Tuning a minibinder against a UspA domain-containing protein

The starting design is an 84-residue minibinder that lays its first helix and first strand against a UspA domain-containing protein from Methylococcaceae. Every structure and outcome here is a model's prediction, and none comes from an experiment.

Target sequence: MKRTILIPTDFSVESLNLVKHTLANAGDDKLHFVLTHCRFLSDCPIDLLYFSKTELLQSLKTPEFKKTCKALRQSYSADKVLIKTELFTGLNQAAFNAFIDGNQIDEAVIPKRYNPRLNRQPSFNPIPFIRKSRLKITEVSLGAKQNSQGNQSLTLLPNGFLRA

Starting binder sequence: GEKIRKIALKLLTEIIPILRKYGFYIIDIENIFYPPTKDYPNGLFILKINVQKDGKPSKKFTLEVSSEEQIPEVLKEFLEELLS

Here is the predicted structure of the unmutated complex.
Amino acid sequence: MKRTILIPTDFSVESLNLVKHTLANAGDDKLHFVLTHCRFLSDCPIDLLYFSKTELLQSLKTPEFKKTCKALRQSYSADKVLIKTELFTGLNQAAFNAFIDGNQIDEAVIPKRYNPRLNRQPSFNPIPFIRKSRLKITEVSLGAKQNSQGNQSLTLLPNGFLRA
Amino acid sequence: GEKIRKIALKLLTEIIPILRKYGFYIIDIENIFYPPTKDYPNGLFILKINVQKDGKPSKKFTLEVSSEEQIPEVLKEFLEELLS
Repeated sequence: MKRTILIPTDFSVESLNLVKHTLANAGDDKLHFVLTHCRFLSDCPIDLLYFSKTELLQSLKTPEFKKTCKALRQSYSADKVLIKTELFTGLNQAAFNAFIDGNQIDEAVIPKRYNPRLNRQPSFNPIPFIRKSRLKITEVSLGAKQNSQGNQSLTLLPNGFLRA
Repeated sequence: GEKIRKIALKLLTEIIPILRKYGFYIIDIENIFYPPTKDYPNGLFILKINVQKDGKPSKKFTLEVSSEEQIPEVLKEFLEELLS
């Protein structure tokens, strides 16, 4: 079964922990992840003329983020996982609903406590739009506690961090 | 080319004050440039914008220009549709 899943991202490696969690619990499903970043557009004509979603998304991807995405794809069969990034630049719920429809998104996976690194950019937190949408929402509990029984040393933190 | 980019900048420079005057924001944009051809000696610029007024559904526009002389009519049609 193919599932198209929105995951909010600030392009940190830690934001990919939601992807890892979802893949670990997916069974035989084929997962298409739409890693979504949200940002206001400039109203300056020069900035708008030279604006490119593709170039912006590429500039936000760190080498570590790219390497982690590559490792995730290589951990599964060729058809199991697709990871793409998208930019949402809308201001209201109707625009967000059109965005998820246009990308054929049916689900979202979000952390129970989301604290993204959005400082010093016109980026914004999409959780309110996600919660008011038609999407089937799975909230992932994150904690910084050690579990001795074989949950290994990995703990998914409230902000999407994964700690050994 | 450079000529079509100057024409595109002029169009955007005129669009933004109109949007601001009536309380609209650009919430999505795609700039499409075609090189000069026999039909379009300066090239062709297509502007796709999605605009939104607070609390209202968005409106989508596709505007195209190939010369500065076209800009006044394009702006007139844009304004009429924006306010319709």

The binder's helix sets Leu9, Leu12 and Ile16 against a hydrophobic target patch of Pro45, Ile46, Leu48 and Leu49, while its Arg20 forms a salt bridge with the target's Asp43. On the binder's first strand, Tyr25 and Ile27 meet the target loop running from Thr89 to Asn92, Asp28 pairs with the target's Lys53, and Ile29 and Asn31 return to the hydrophobic patch. The binder's Gln52 and Lys56 both hydrogen bond to the target's Asn92.

Each design below makes substitutions in the best binder so far, the incumbent, and is compared with it.

Is there any predicted binding benefit from I16F? No benefit, and no harm. The binder's Ile16 rests on the target's Pro45 and Leu48, and phenylalanine keeps both while reaching Asp43. The site seems to have room for a ring without rewarding it, so isoleucine stays.

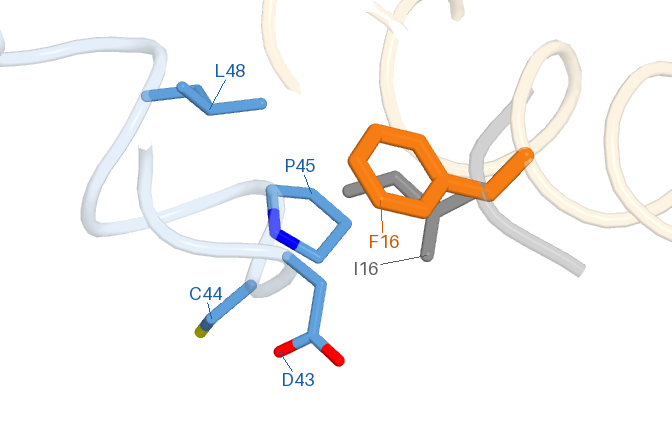
I16F beside the target's Asp43, Pro45 and Leu48, with the old side chain in gray, the new one in orange and target residues in blue. These views use one predicted model apiece and draw its polar contacts as dashes; only those that persist from model to model count as bonds in the text.

Does R5N+L9N+F33Y improve complementarity with the target? No, predicted binding is far worse, and the binder has no reliable placement. Its Arg5 and Phe33 only graze the target, but Leu9 lies against the target's Pro45, Ile46 and Leu49. Putting a polar amide on that greasy surface is the likeliest problem, although the three changes can't be separated.

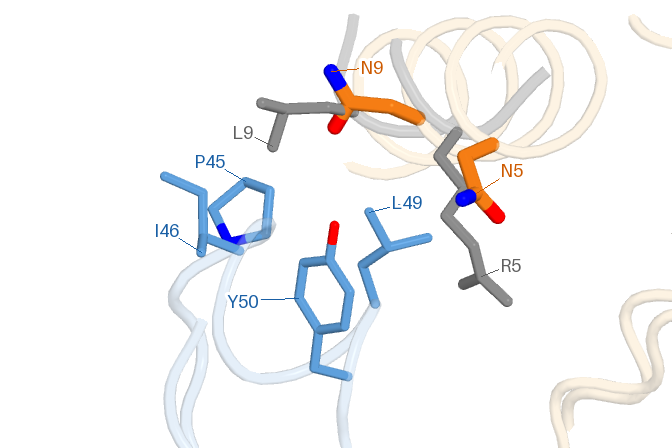
L9N and R5N near the target's Pro45, Ile46, Leu49 and Tyr50.

Does R20K+D28P+Q52H improve predicted binding? No, it makes binding worse, and the pose becomes uncertain. These binder positions supply the salt bridges to the target's Asp43 and Lys53 and a hydrogen bond to its Asn92. Lysine keeps arginine's charge, but proline removes aspartate's and fits poorly in most strands. Any of the three could contribute.

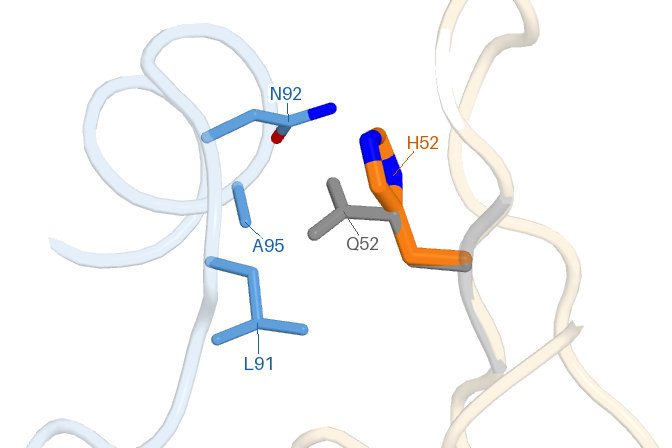
Q52H, laid onto the earlier design's pose, beside the target's Leu91, Asn92 and Ala95.

Any binding benefit from Y25D+I27E+I29L? Yes, a predicted benefit, and this becomes the incumbent. The binder's Asp25 touches the target's Leu91, as tyrosine did. Glu27 keeps the backbone hydrogen bond to the target's Thr89 and shifts its packing from Gly90 and Leu91 to Ala95. Leu29 holds the target's Leu48 but lets go of Phe51. Elsewhere, the binder's Leu12 gains the target's Leu48 and its Phe45 leaves Leu49. The contacts offer no clear reason for the improvement.

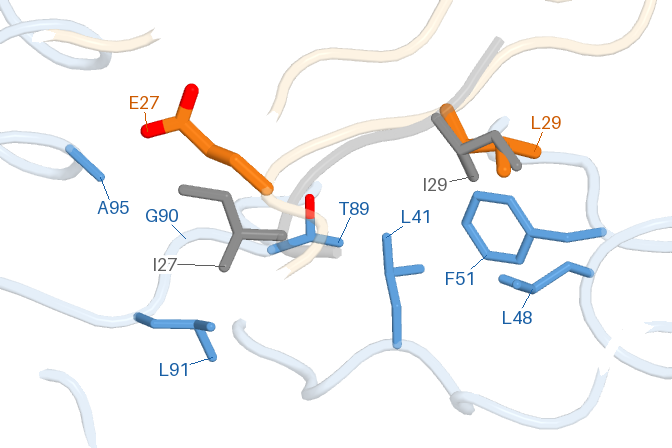
I27E and I29L with the target's Leu48, Phe51, Thr89 to Leu91 and Ala95.

Does E27I+F61I make a better fit to the target? No, predicted binding is about the same, and neither substitution is kept. Isoleucine at binder position 27 retains the target's Thr89 and Ala95 and adds Gly90, while the binder's Leu29 reaches Phe51. Position 61, on the third strand, has no lasting target contact with either side chain. The extra packing brings no net gain.

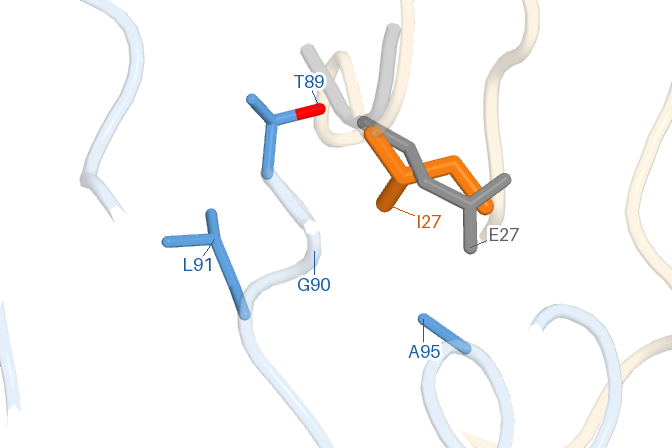
E27I beside the target's Thr89, Gly90, Leu91 and Ala95.

Does D54G help the binder hold the target? No, the prediction gets worse. The binder's Asp54 sits in a loop with no consistent target contact, and glycine only brushes the target's Asn92. Nearby, however, the binder's Gln52 loses its hydrogen bond to Asn92. Glycine may loosen a loop that helps position that side chain.

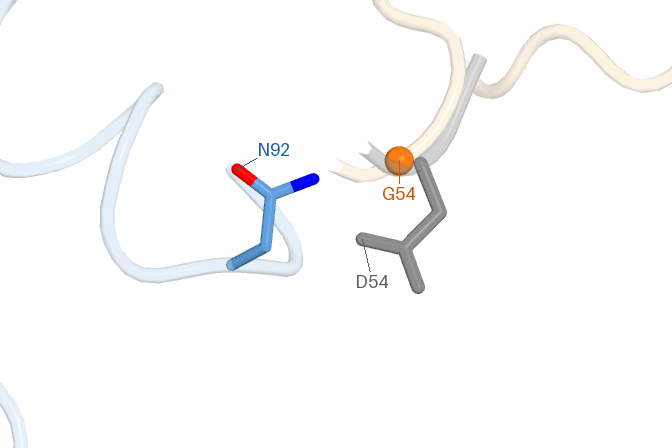
D54G near the target's Asn92.

Is anything gained from I16Y+D25E+E27G? Nothing. It's a large predicted liability, with no dependable pose. The binder's Ile16, Asp25 and Glu27 normally lie against the target's Leu48, Leu91 and Ala95, respectively. Phenylalanine was tolerated at 16, so ring size alone is an unlikely cause. Glycine at 27 is a plausible one, since it removes a side chain and relaxes the backbone that bonds to the target's Thr89.

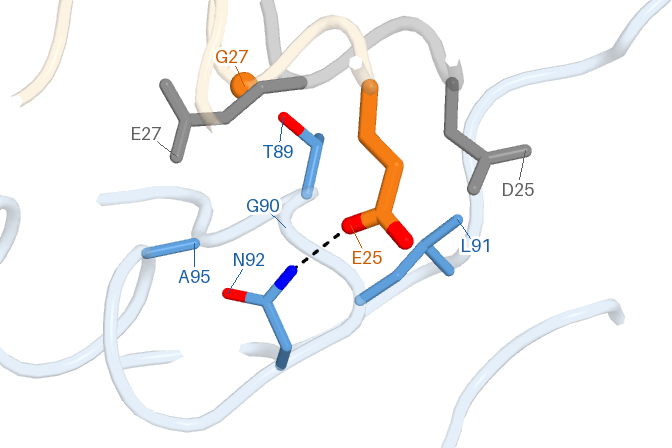
E27G and D25E beside the target's Thr89 to Asn92 and Ala95.

Does R5I+I16N+I26Y improve the match between the surfaces? No, modelled binding worsens. On the binder's helix, Ile5 barely reaches the target's Tyr50, which arginine rested against. Asn16 trades packing on the target's Leu48 for a hydrogen bond to the backbone of Asp43, and the binder's Arg20 loses its salt bridge there. On the strand, Tyr26 keeps the target's Leu41 and adds Leu48. The new contacts apparently fail to repay the lost ones.

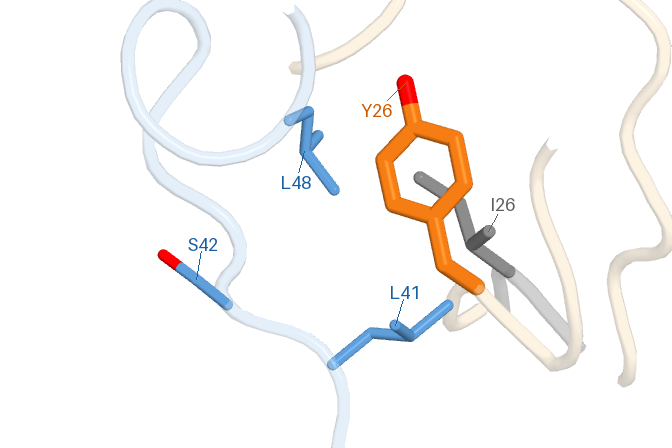
I26Y with the target's Leu41, Ser42 and Leu48.

Does K56N improve binding to the target? No, it's predicted to be roughly neutral, so lysine stays. In the incumbent this binder loop residue no longer makes steady contact with the target, and neither does asparagine. The binder's Glu27 gains a hydrogen bond to the target's Asn92, with no evident payoff.

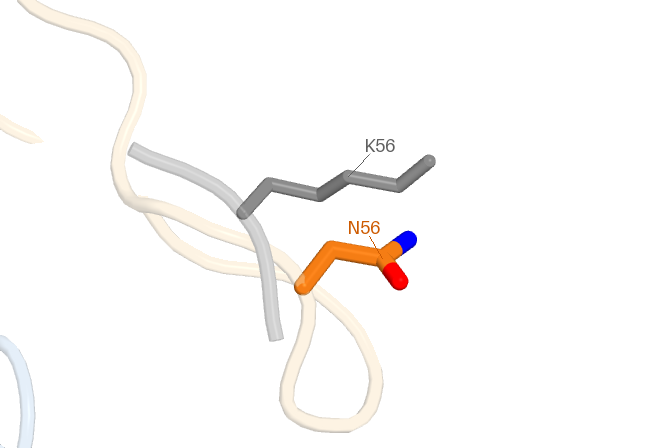
K56N, with no target residue close enough to draw.

Is there a benefit from D28I+N31Y+D54N? None. Predicted binding falls sharply, and no convincing pose emerges. Isoleucine cannot replace the salt bridge from the binder's Asp28 to the target's Lys53. The binder's Asn31 hydrogen bonds to the backbone of the target's Leu48 and Leu49, a close arrangement that bulky tyrosine is unlikely to reproduce. Both losses could matter, and a role for the loop change at 54 can't be excluded.

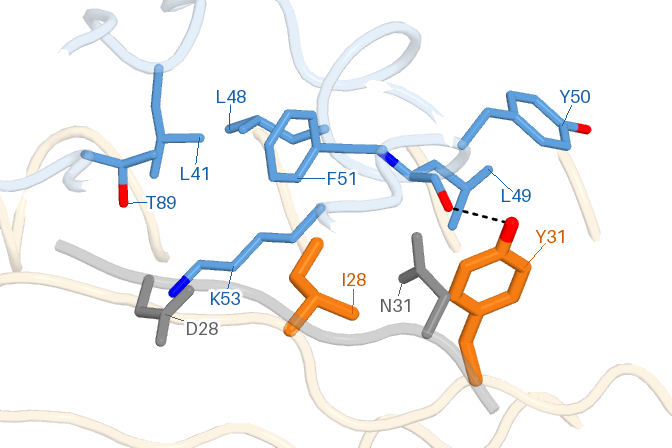
N31Y and D28I near the target's Leu48 to Phe51 and Lys53.

Does G55D improve complementarity at the interface? Yes, predicted binding improves, making this the incumbent. Glycine has no stable target contact, and aspartate only skims the target's Asn92 and Ala94. Its binder neighbor Asp54, though, gains a backbone hydrogen bond to Asn92. The gain is probably indirect, with a less flexible residue settling the loop into a useful shape.

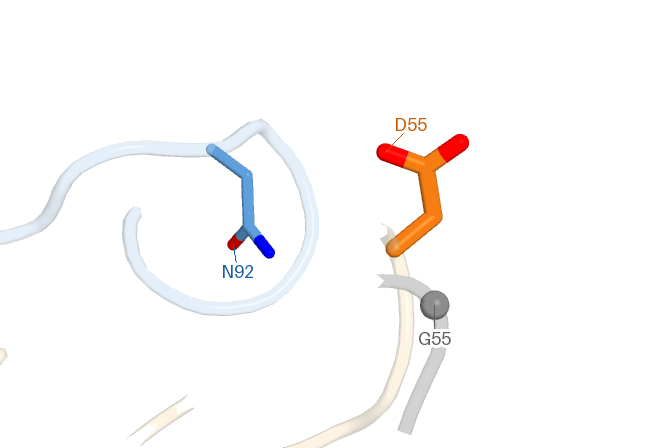
G55D near the target's Asn92.

Does E27I on its own strengthen binding? No, it is expected to weaken it. The binder's backbone still bonds to the target's Thr89, and the side chain still meets Gly90, but contact with Ala95 disappears. This isolates a preference for glutamate in the current incumbent, perhaps because of its longer reach. The earlier neutral result with F61I suggests that the preference depends on context.

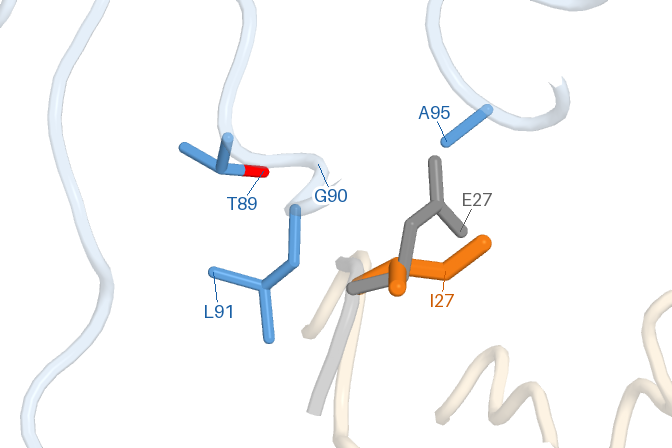
E27I against the target's Thr89 to Leu91 and Ala95.

Any advantage in L9W+F33S+K56H? None, and the predicted cost is large. The binder's Trp9 keeps the target's Pro45 and Ile46 and adds Leu49, while Ser33 gives up phenylalanine's contact with Leu49. His56 and Glu27 gain backbone hydrogen bonds to the target's Asn92 and Gly90, respectively, and the binder's Ile26 leaves Leu41. Crowding by tryptophan or the loss of the ring at 33 may outweigh the new bonds.

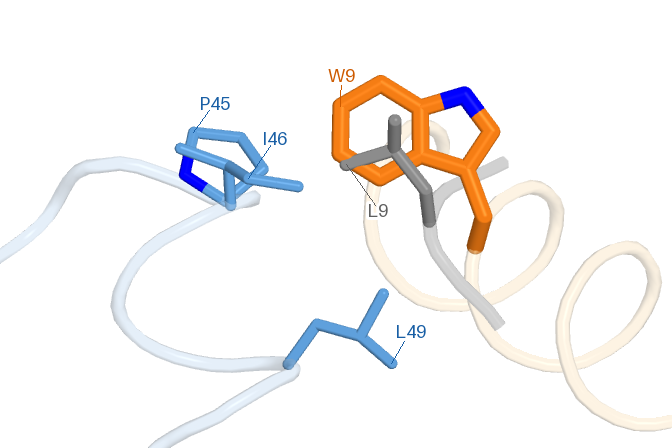
L9W beside the target's Pro45, Ile46 and Leu49.

Does L12W give a better fit? No, computed binding is essentially unchanged, and leucine stays. Tryptophan on the binder's helix keeps the target's Leu48 and Leu49 and adds Pro45. The binder's Leu9 gains Leu49, while its Leu29 swaps Leu48 for Leu41 and Phe51. As at position 16, the patch seems to accommodate extra bulk without profiting from it.

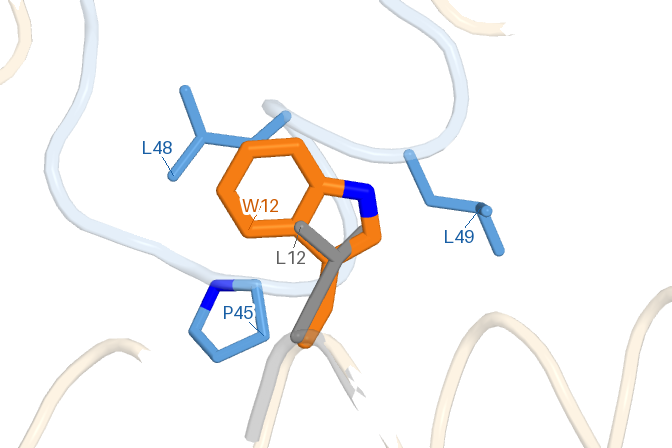
L12W with the target's Pro45, Leu48 and Leu49.

Does L29I+S58P improve binding to the target? Yes, in the prediction, and both substitutions carry forward. The binder's Leu29 touches just the target's Leu48, whereas isoleucine also reaches Leu41 and Phe51. In the binder's loop, Pro58 settles against the target's Ala95, where serine had no regular contact. Isoleucine suits strands and proline stiffens loops, so either or both may help.

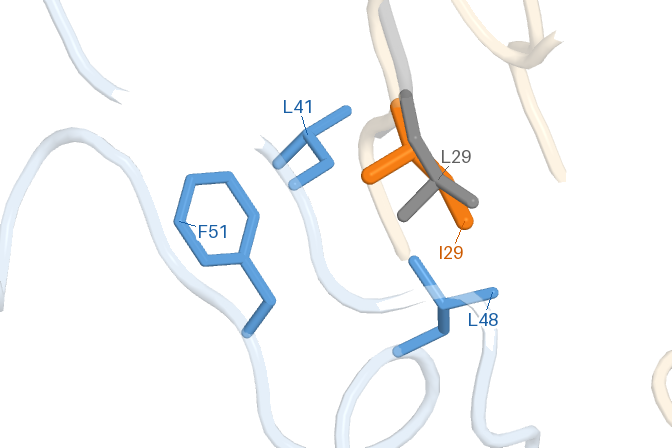
L29I among the target's Leu41, Leu48 and Phe51.

Is there any benefit from I29P+Q52H+D54H? None. It's a major predicted liability. The binder's Pro29 loses the target's Leu48, and its Glu27 loses Ala95 and the backbone bond to Thr89, which Asp28 takes over. That suggests proline displaces the strand. His52 still bonds to the target's Asn92 and picks up Ala95, but abandons Leu91, while His54 lacks aspartate's backbone bond to Asn92. Strand and loop both suffer, so the blame can't be assigned to one.

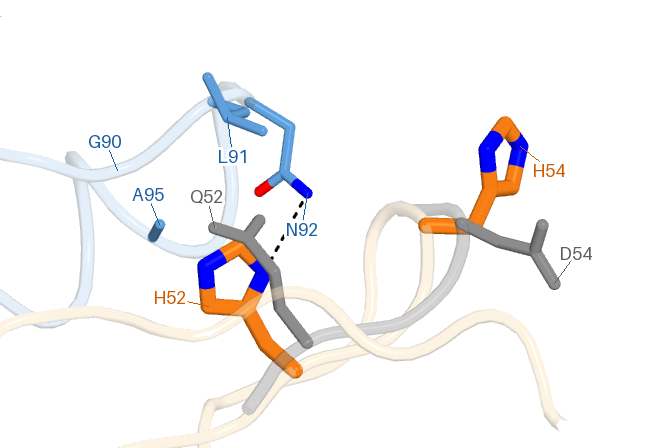
Q52H and D54H beside the target's Gly90, Leu91, Asn92 and Ala95.

Does E27I+S67A improve complementarity with the target? No, predicted binding worsens. The binder's Ile27 retains the target's Thr89, Gly90 and Ala95 and adds Leu91, while loop position 67 stays off the interface. The binder's Phe45 and Pro58 gain some packing, but its helix loses ground: Leu12 leaves the target's Leu48, Thr13 leaves Pro45, and Arg20 parts from Asp43. Since Ala95 is retained here, reach alone cannot explain why the designs with glutamate come out ahead.

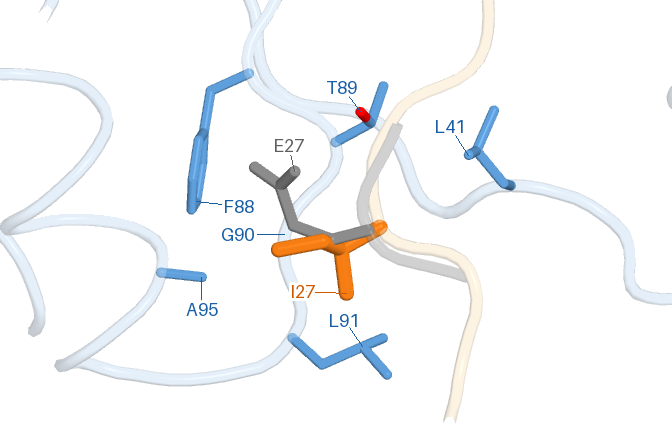
E27I with the target's Leu41, Phe88 to Leu91 and Ala95.

The best design is the incumbent that arose from L29I+S58P. With position 29 back at isoleucine, it differs from the start by Y25D+I27E+G55D+S58P. It is predicted to bind far better than the starting design, with a confidently modelled interface.

Final binder sequence: GEKIRKIALKLLTEIIPILRKYGFDIEDIENIFYPPTKDYPNGLFILKINVQKDDKPPKKFTLEVSSEEQIPEVLKEFLEELLS

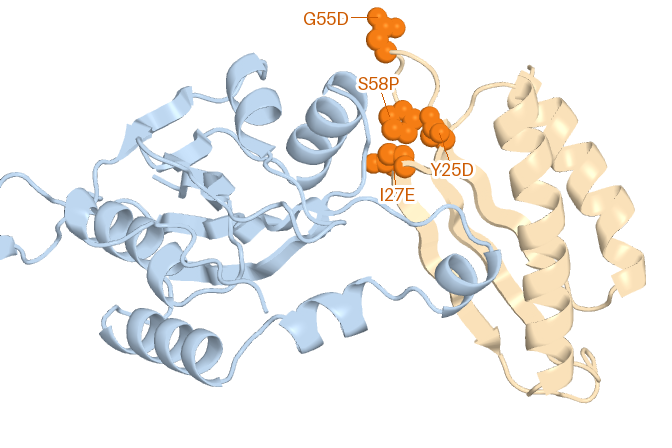
The final complex, with the target in pale blue, the binder in pale orange and side chains that differ from the start as orange spheres.

For this target, the predictions favor medium-sized hydrophobic side chains over its Pro45, Ile46, Leu48 and Leu49, supplied by the binder's Leu9, Leu12 and Ile16, with Ile29 and Phe33 alongside. Larger rings at 12 or 16 bring no gain alone. Around that patch they favor specific polar partners: Arg20 for the target's Asp43, Asp28 for its Lys53, and Asn31 for the backbone around Leu48 and Leu49.

At the target's Thr89 to Ala95 stretch, they favor a binder strand with Asp25 and Glu27 that keeps its backbone bond to Thr89, Gln52 facing Leu91 and Asn92, and a loop carrying Asp54, Asp55 and Pro58. The clearest things to avoid are glycine at 54 or 55 and, in the improved binder, isoleucine at 27. Proline or glycine in the first strand and polar replacements at 9, 16 or 33 also look unfavorable, though these appear only alongside other substitutions.